A minibinder for a Transposase IS200-like domain-containing protein from Bacilli

Target sequence: MHEFERNRHSFYSLYYHLVVVTKYRKKCISKEMHHRLKEIAEDIFSRFKCKLIEMNGEEDHIHLLFKAPPQVQLSKLINNFKTVSSRYIRKEFQNELSKYYWKPYFWSNSYMIFSTGGTPLEVIKKYIEEQDKHSLTPPS

Starting binder, 64 residues: EMTIEERIDLLASLDEDELRALAREVSARTGSSTLTITGNFFFFNEEELREVAELAEEIRRAAQ

Structure prediction before any mutation:
């Protein structure tokens, strides 16, 4: 078998799963909230030249399957999504969230990202470096 | 055998400390440098996801 699928780096989109979890693992994500989160994710990911393929989840987390060109700054994409989605969801579902949080919380600080089909070491190193540069205090 | 979706759901159900401990154990066993856990984030490739999920299941079965 010839490895033609990786002969030119710029033609490949890389596939990722992103998992974000609610603060304190509260089971606060309703079906309506999930639908709204999907709309927000589709908009944000497209602005970063990515494509959201699928979004599933439970009441305390969501899974996003997406593809991204190798040049996309994953840390910026993910932090933007978490920040923007938290802001909109807390505003639009304030009554529902008040049952679970007495502070302006939604997402946990941590998240998981999985690569499928191999991710070049260069992309991983850039992702780690971008996390360090941005020393974020996420709004979790 | 679990699907990739079932593995992700399993890991998403773990406490952050549990996930970190399992990921460190898998990293030690495999010698993987790409499985890096720094601060509040985890980066896994597909093989690492499988290994961490299998270890999690093994521990749960042993506790029955």
């Amino acid at each position: 078998m010839h490895e033609f699928e990786r002969n030119r780096h710029s033609f490949y989109s890389l596939y990722y799963h992103l998992v974000v979890v609610t603060k304190y693992r509260k089971k606060c994500i309703s079906k309506e909230m999930h639908h709204r989160l999907k709309e927000i994710a589709e908009d944000i990911f497209s602005r970063f030249k990515c494509k959201l393929i699928e979004m599933n989840g439970e009441e305390d987390h969501i899974h996003l399957l997406f593809k991204a060109p190798p040049q996309v700054q994953l840390s910026k994409l993910i932090n933007n999504f978490k920040t923007v989605s938290s802001r909109y969801i807390r505003k639009e579902f304030q009554n529902e969230l008040s049952k679970y949080y007495w502070k302006p919380y939604f997402w946990s600080n941590s998240y998981m990202i999985f690569s499928t089909g191999g991710t070049p070491l260069e992309v991983i190193k850039k992702y780690i470096e971008e996390q360090d540069k941005h020393s974020l205090t996420p709004p979790s | 055998e679990m699907t990739i979706e079932e593995r992700i759901d399993l890991l998403a159900s773990l406490d952050e400390d549990e996930l970190r401990a399992l990921a460190r154990e898998v990293s030690a066993r495999t010698g993987s440098s790409t499985l890096t856990i720094t601060g509040n984030f985890f980066f896994f490739n597909e093989e690492e996801l499988r290994e961490v999920a299998e270890l999690a299941e093994e521990i749960r079965r042993a506790a029955q």

The site on this transposase-like target includes a strand running from Tyr111 to Thr116, neighboring strands bearing Val19, Glu58, His61 and His63, and nearby loop and helix residues. All structures and effects here come from computed predictions, not measurements. Each candidate alters the best design so far, called the reference. The first reference is the starting binder, which has no reliable placement on the target.

The first candidate carries Asp9Ser in the binder's first helix, where the aspartate has no assignable contacts. Predicted binding is essentially unchanged, and the swap is dropped. The serine only grazes target His61, probably too lightly to matter.

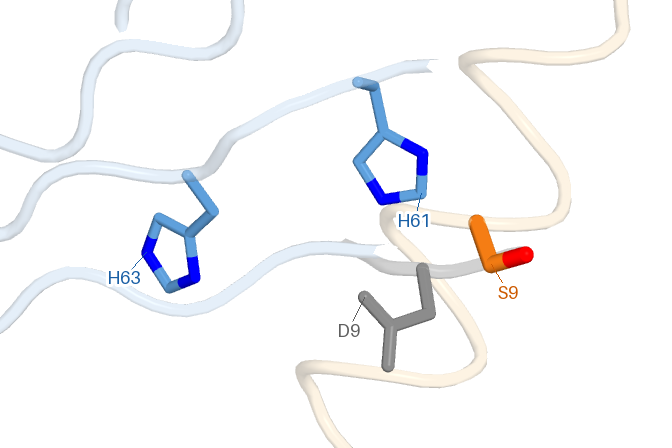
Asp9Ser, with the old side chain in gray, the new in orange, and target His61 and His63 in blue. These views use one predicted model apiece and draw its polar contacts as dashes; the text goes by what most predictions agree on, which may be fewer bonds.

Asp9Arg/Glu16Asp/Phe43Tyr alters the first helix, second helix and strand of the same unplaced binder. It is computed to be favorable and becomes the reference. Arg9 forms a salt bridge with target Glu58, and Asp16 hydrogen-bonds to target Ser110. Tyr43 lies against target Ile113, Thr119 and Ile124 and hydrogen-bonds to Ser115. These polar pairings may help fix one orientation, though no swap can be credited alone.

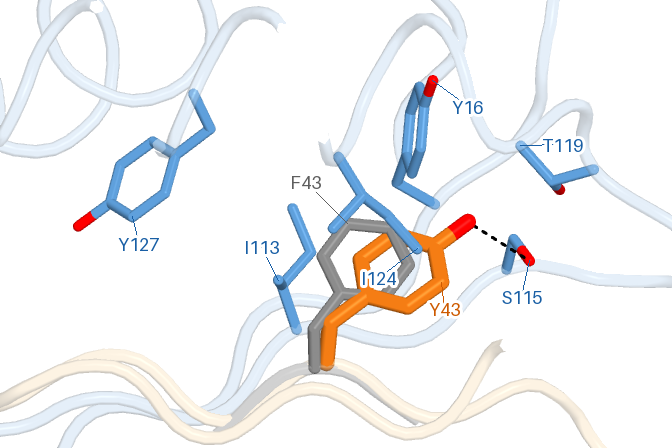
Phe43Tyr among target Ile113, Ser115, Thr119 and Ile124.

Thr38Leu/Tyr43Phe replaces a loop threonine that brushes target Gln131 and removes the hydroxyl from the tyrosine bonded to target Ser115. Predicted binding is sharply reduced, and the reference stands. The binder can no longer be placed reliably, which could reflect the lost bond, the bulkier loop residue or both.

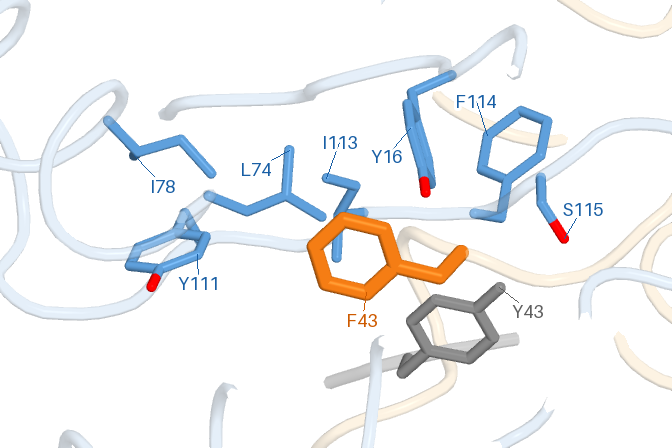
Tyr43Phe laid onto the reference pose, near target Tyr16, Ile113 and Ser115.

In Asn40Glu/Phe41Tyr, the outgoing loop asparagine touches target Asn109 and Ser110 and shares a backbone hydrogen bond with Tyr111, while the strand phenylalanine meets target Tyr111, Ile113 and Tyr127. The pair is computed to be about neutral and is not kept. Glu40 preserves the backbone bond, which needs no particular side chain. Tyr41 contacts target Tyr111 and Gln131, and binder Ser13 loses its bond to target Arg25.

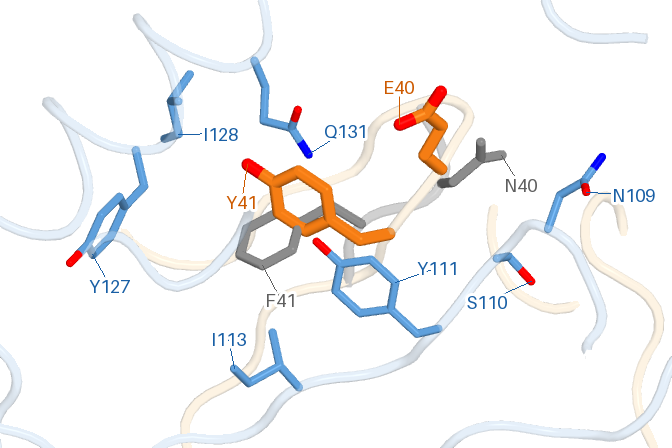
Asn40Glu/Phe41Tyr beside target Asn109, Ser110, Tyr111 and Gln131.

Asp16His/Phe44Asn changes the partner of target Ser110 and a strand residue that rests on target Met112 and pairs with the backbone of Ile113 and Ser115. This candidate is expected to be a much weaker binder and is discarded. No dependable pose emerges. Asparagine plausibly offers too little nonpolar surface to support the strand pairing, although the histidine may contribute.

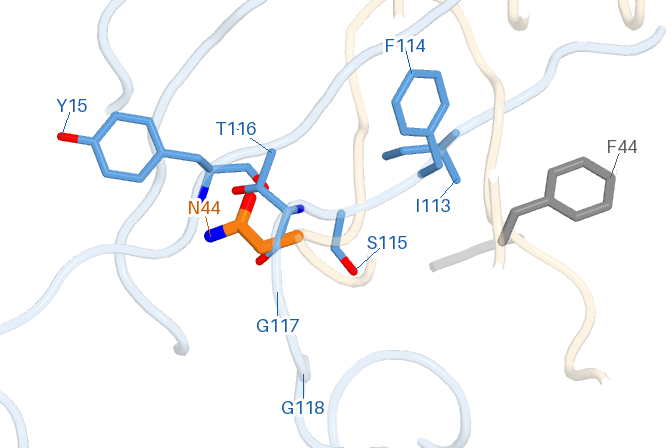
Phe44Asn laid onto the reference pose, along target Ile113, Phe114 and Ser115.

Ile4Val/Phe41Leu trims a first-helix residue on target Phe114 and the ring lying against target Tyr111, Ile113 and Tyr127. Predicted binding stays about the same, as does the reference. Both smaller residues retain those partners, and Leu41 adds target Gln131, suggesting that neither position needs its full original bulk.

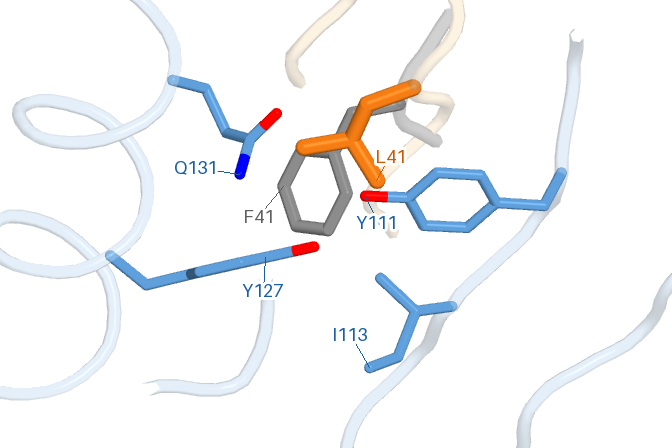
Phe41Leu with target Tyr111, Ile113, Tyr127 and Gln131.

Phe41Ala cuts the same side chain, beside target Tyr111, Ile113 and Tyr127, to a methyl group. It outperforms the reference in silico and is carried forward. Ala41 touches only target Tyr111, and binder Tyr43 loses target Ile124. Lost contacts do not explain a gain; perhaps a small residue lets the strand settle more comfortably.

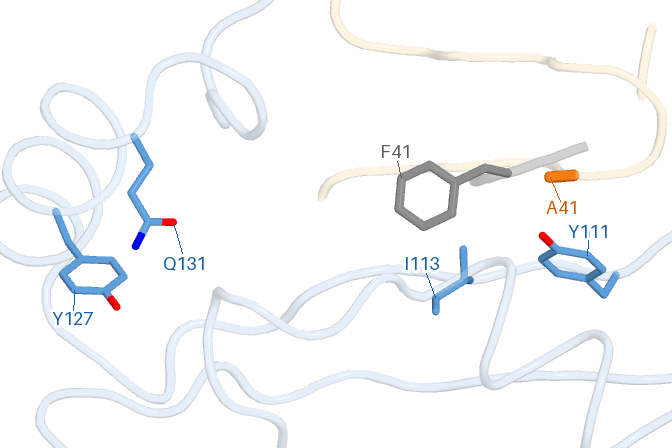
Phe41Ala with target Tyr111, Ile113 and Tyr127.

Arg9Tyr/Ala12Leu/Ser33Phe replaces the arginine paired with target Glu58, a first-helix alanine against target His61, and a loop serine with no lasting partner. The combination is computed to be strongly unfavorable and is rejected. The binder's placement becomes uncertain. Tyrosine cannot form the salt bridge, and leucine may crowd the histidine, but the effects cannot be separated.

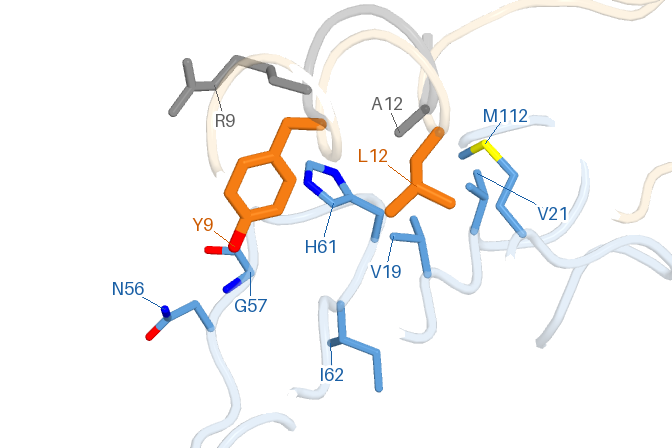
Arg9Tyr/Ala12Leu laid onto the reference pose, near target Val19, Asn56 and His61.

Ile4Trp puts a large ring where isoleucine meets target Phe114. The swap is expected to reduce affinity, so isoleucine stays. Tryptophan still reaches that phenylalanine but finds no further partner, and its bulk may fit less well.

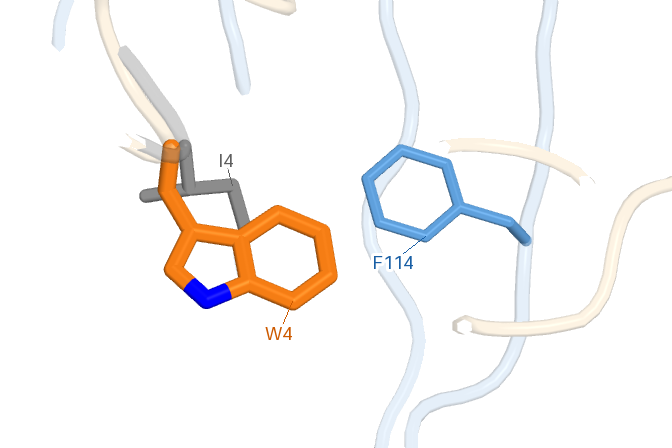
Ile4Trp beside target Phe114, with the old binder laid onto the new pose.

Ile4Phe/Ala12Ser revisits the first-helix contacts with target Phe114 and His61. It underperforms in silico and is set aside. Phe4 turns to target His17 and His63, binder Ile8 loses its contact with that same His63, and Ser12 only skims its surroundings. A ring at position 4 may again disturb the fit, though the polar serine could also be responsible.

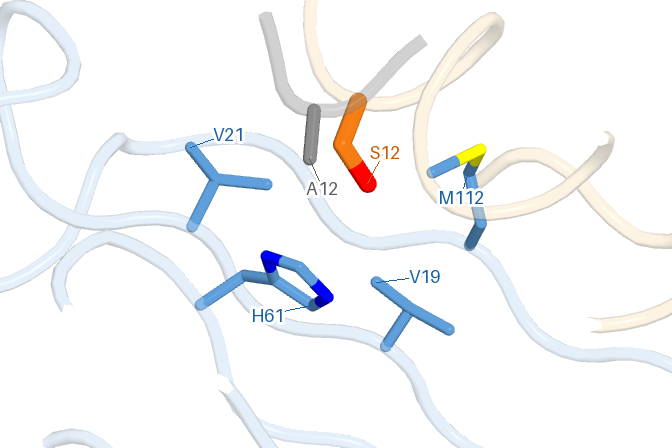
Ala12Ser among target Val19, Val21, His61 and Met112.

Leu19Phe/Thr34Ile/Glu46Ser alters a second-helix leucine on target Met112, a loop threonine without a steady partner, and a third-helix glutamate bonded to the backbone of target Gly117. Predicted binding is greatly reduced, and none is retained. With no trustworthy pose, crowding at the methionine and the shorter reach of serine are only possible causes.

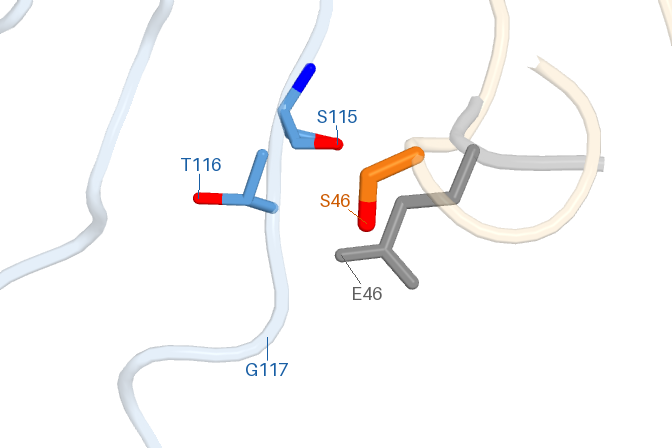
Glu46Ser laid onto the reference pose, by target Ser115, Thr116 and Gly117.

In Ile4Leu/Ile8Asn/Phe42Ile, both outgoing isoleucines touch target Phe114, with Ile8 also covering target Val19 and His63. Binder Phe42 lies on target Ser110 and Met112 and pairs with the backbone of Tyr111 and Ile113. A far weaker binder is expected, and the reference holds. The candidate has no settled position, possibly because a polar amide enters a largely nonpolar patch while the strand loses a ring.

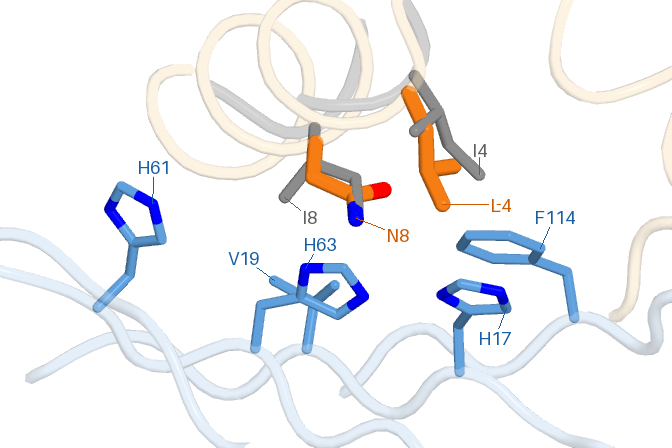
Ile4Leu/Ile8Asn laid onto the reference pose, near target Val19, His63 and Phe114.

Gly39Glu/Leu49Asn changes a loop glycine with no regular contact and a third-helix leucine on target Phe114. Predicted binding is improved, and both swaps enter the reference. Glu39 stays unengaged, while Asn49 keeps the phenylalanine contact and hydrogen-bonds to the backbone of target Ser115. Binder Leu11 and Val52 now meet target Phe114 as binder Ile8 leaves it. This repacking may underlie the gain, but neither swap is tested alone.

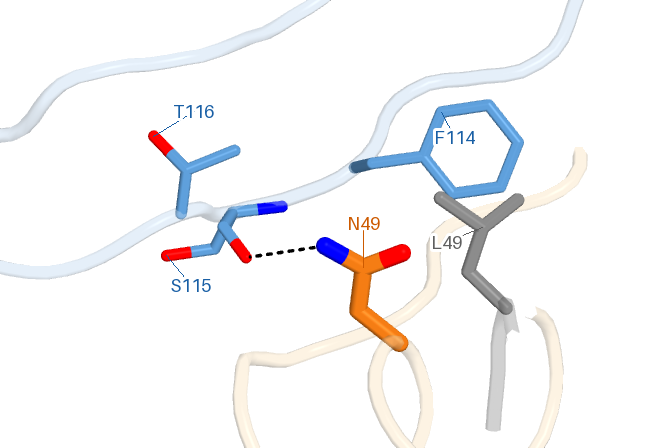
Leu49Asn beside target Phe114, Ser115 and Thr116.

Ile37Val shortens a loop residue that has no persistent target contact. It is computed to be highly unfavorable, and isoleucine is retained. Valine likewise has no partner, yet binder Asn49 loses its bond to target Ser115. The contacts hardly explain so large an effect, which may arise within the binder's own fold.

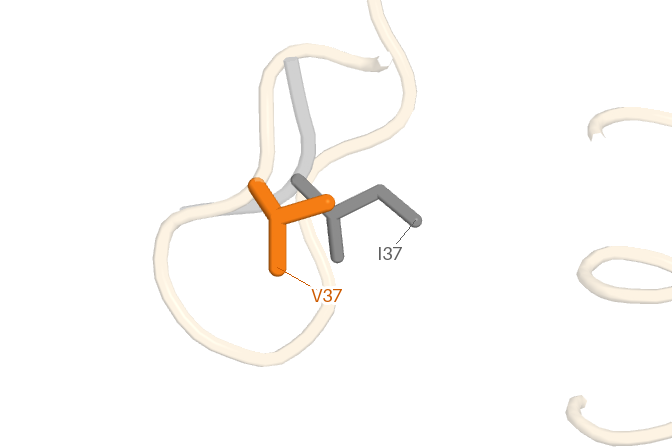
Ile37Val, with no target residue close enough to be drawn.

Tyr43Val/Asn49Phe replaces the tyrosine, by now against target Tyr16 and Ile113, and the asparagine that engages target Phe114 and Ser115. Together the swaps are expected to enhance affinity, and both are adopted. The pose shifts, with Val43 on target Ile113 and Phe49 on target Phe114. Binder Leu11 and Val52 leave that target ring, and binder Ile4 gains it. Binder Phe44 gains target Met112, and binder Glu46 forms a backbone bond with target Ser115. Valine suits strands, and extended backbone pairing may compensate for the polar groups removed.

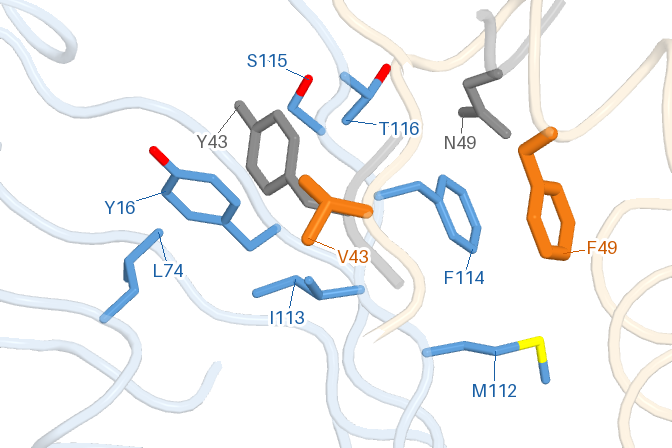
Tyr43Val/Asn49Phe with target Tyr16, Ile113, Phe114 and Ser115.

Asp15Leu/Asp16Thr/Asn45Leu alters the aspartate bonded to target Ser110 and two loop residues: Asp15, grazing target Arg25, and Asn45, grazing target Phe114 and Ser115. The candidate underperforms badly in silico and is dropped. Its pose is unresolved. Losing acidic groups near the target arginine and serine, or exposing leucines in loops, could be the cause.

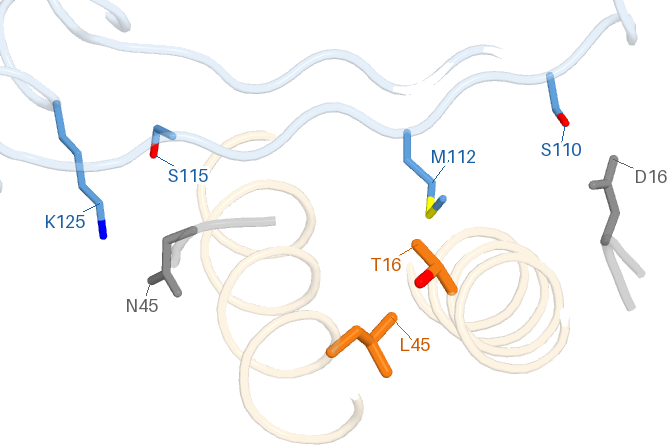
Asp16Thr/Asn45Leu laid onto the reference pose, near target Ser110, Met112 and Ser115.

Arg24Leu/Ser27Lys/Phe44Tyr changes two second-helix residues without stable target contacts and the strand ring on target Met112 and Phe114. It is expected to be a stronger binder and becomes the reference. Tyr44 keeps that packing and the backbone bonds to target Ile113 and Ser115, the helix positions remain unengaged, and binder Phe42 gains target Ser110. The contacts change too little to show which swap helps.

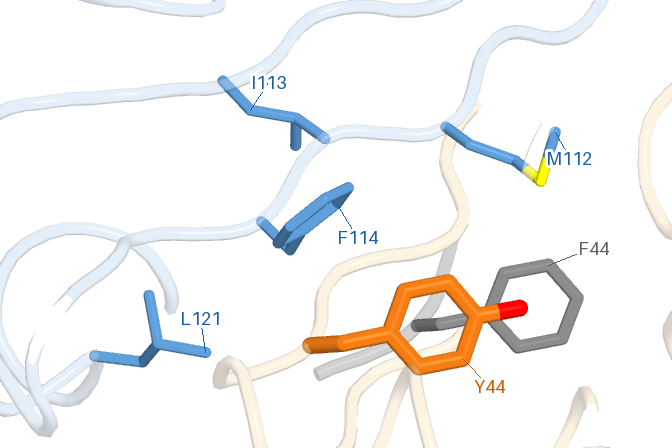
Phe44Tyr with target Met112, Ile113, Phe114 and Leu121.

This candidate is the best overall, with a confidently modelled interface and predicted binding far improved over the start. It carries Asp9Arg/Glu16Asp/Arg24Leu/Ser27Lys/Gly39Glu/Phe41Ala/Phe43Val/Phe44Tyr/Leu49Phe.

Final binder: EMTIEERIRLLASLDDDELRALALEVKARTGSSTLTITENAFVYNEEEFREVAELAEEIRRAAQ

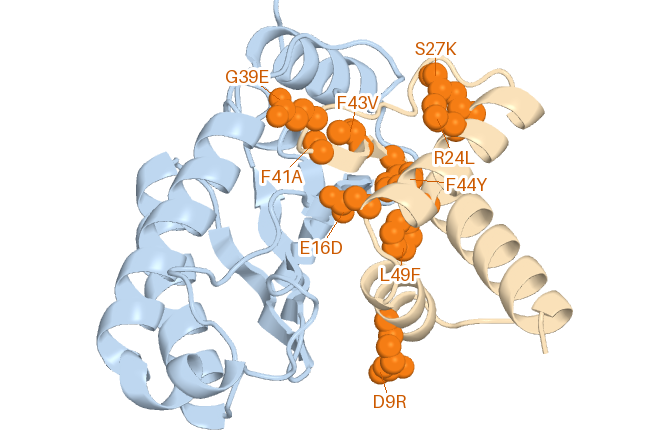
The final complex, with the target pale blue, the binder pale orange, and side chains that differ from the start as orange spheres.

The predictions favor a binder whose backbone, at positions 40, 42, 44 and 46, pairs with target Tyr111, Ile113 and Ser115. Along this stretch they favor a small residue at 41, aromatic rings at 42 and 44 over target Met112, and valine at 43 combined with phenylalanine at 49, which meets target Phe114. The helices supply aliphatic packing through Ile4, Ile8, Ala12 and Leu19. Around this core, binder Arg9, Asp16 and Glu46 make polar contacts with target Glu58, Ser110 and Gly117, respectively.

The predictions disfavor a large ring at binder position 4 and shortening Ile37, despite its lack of target contacts. Less certainly, because the swaps come in groups, they argue against small polar residues at 8 and 44, extra bulk at 12 and 19, and removing the charges at 9, 16 and 46.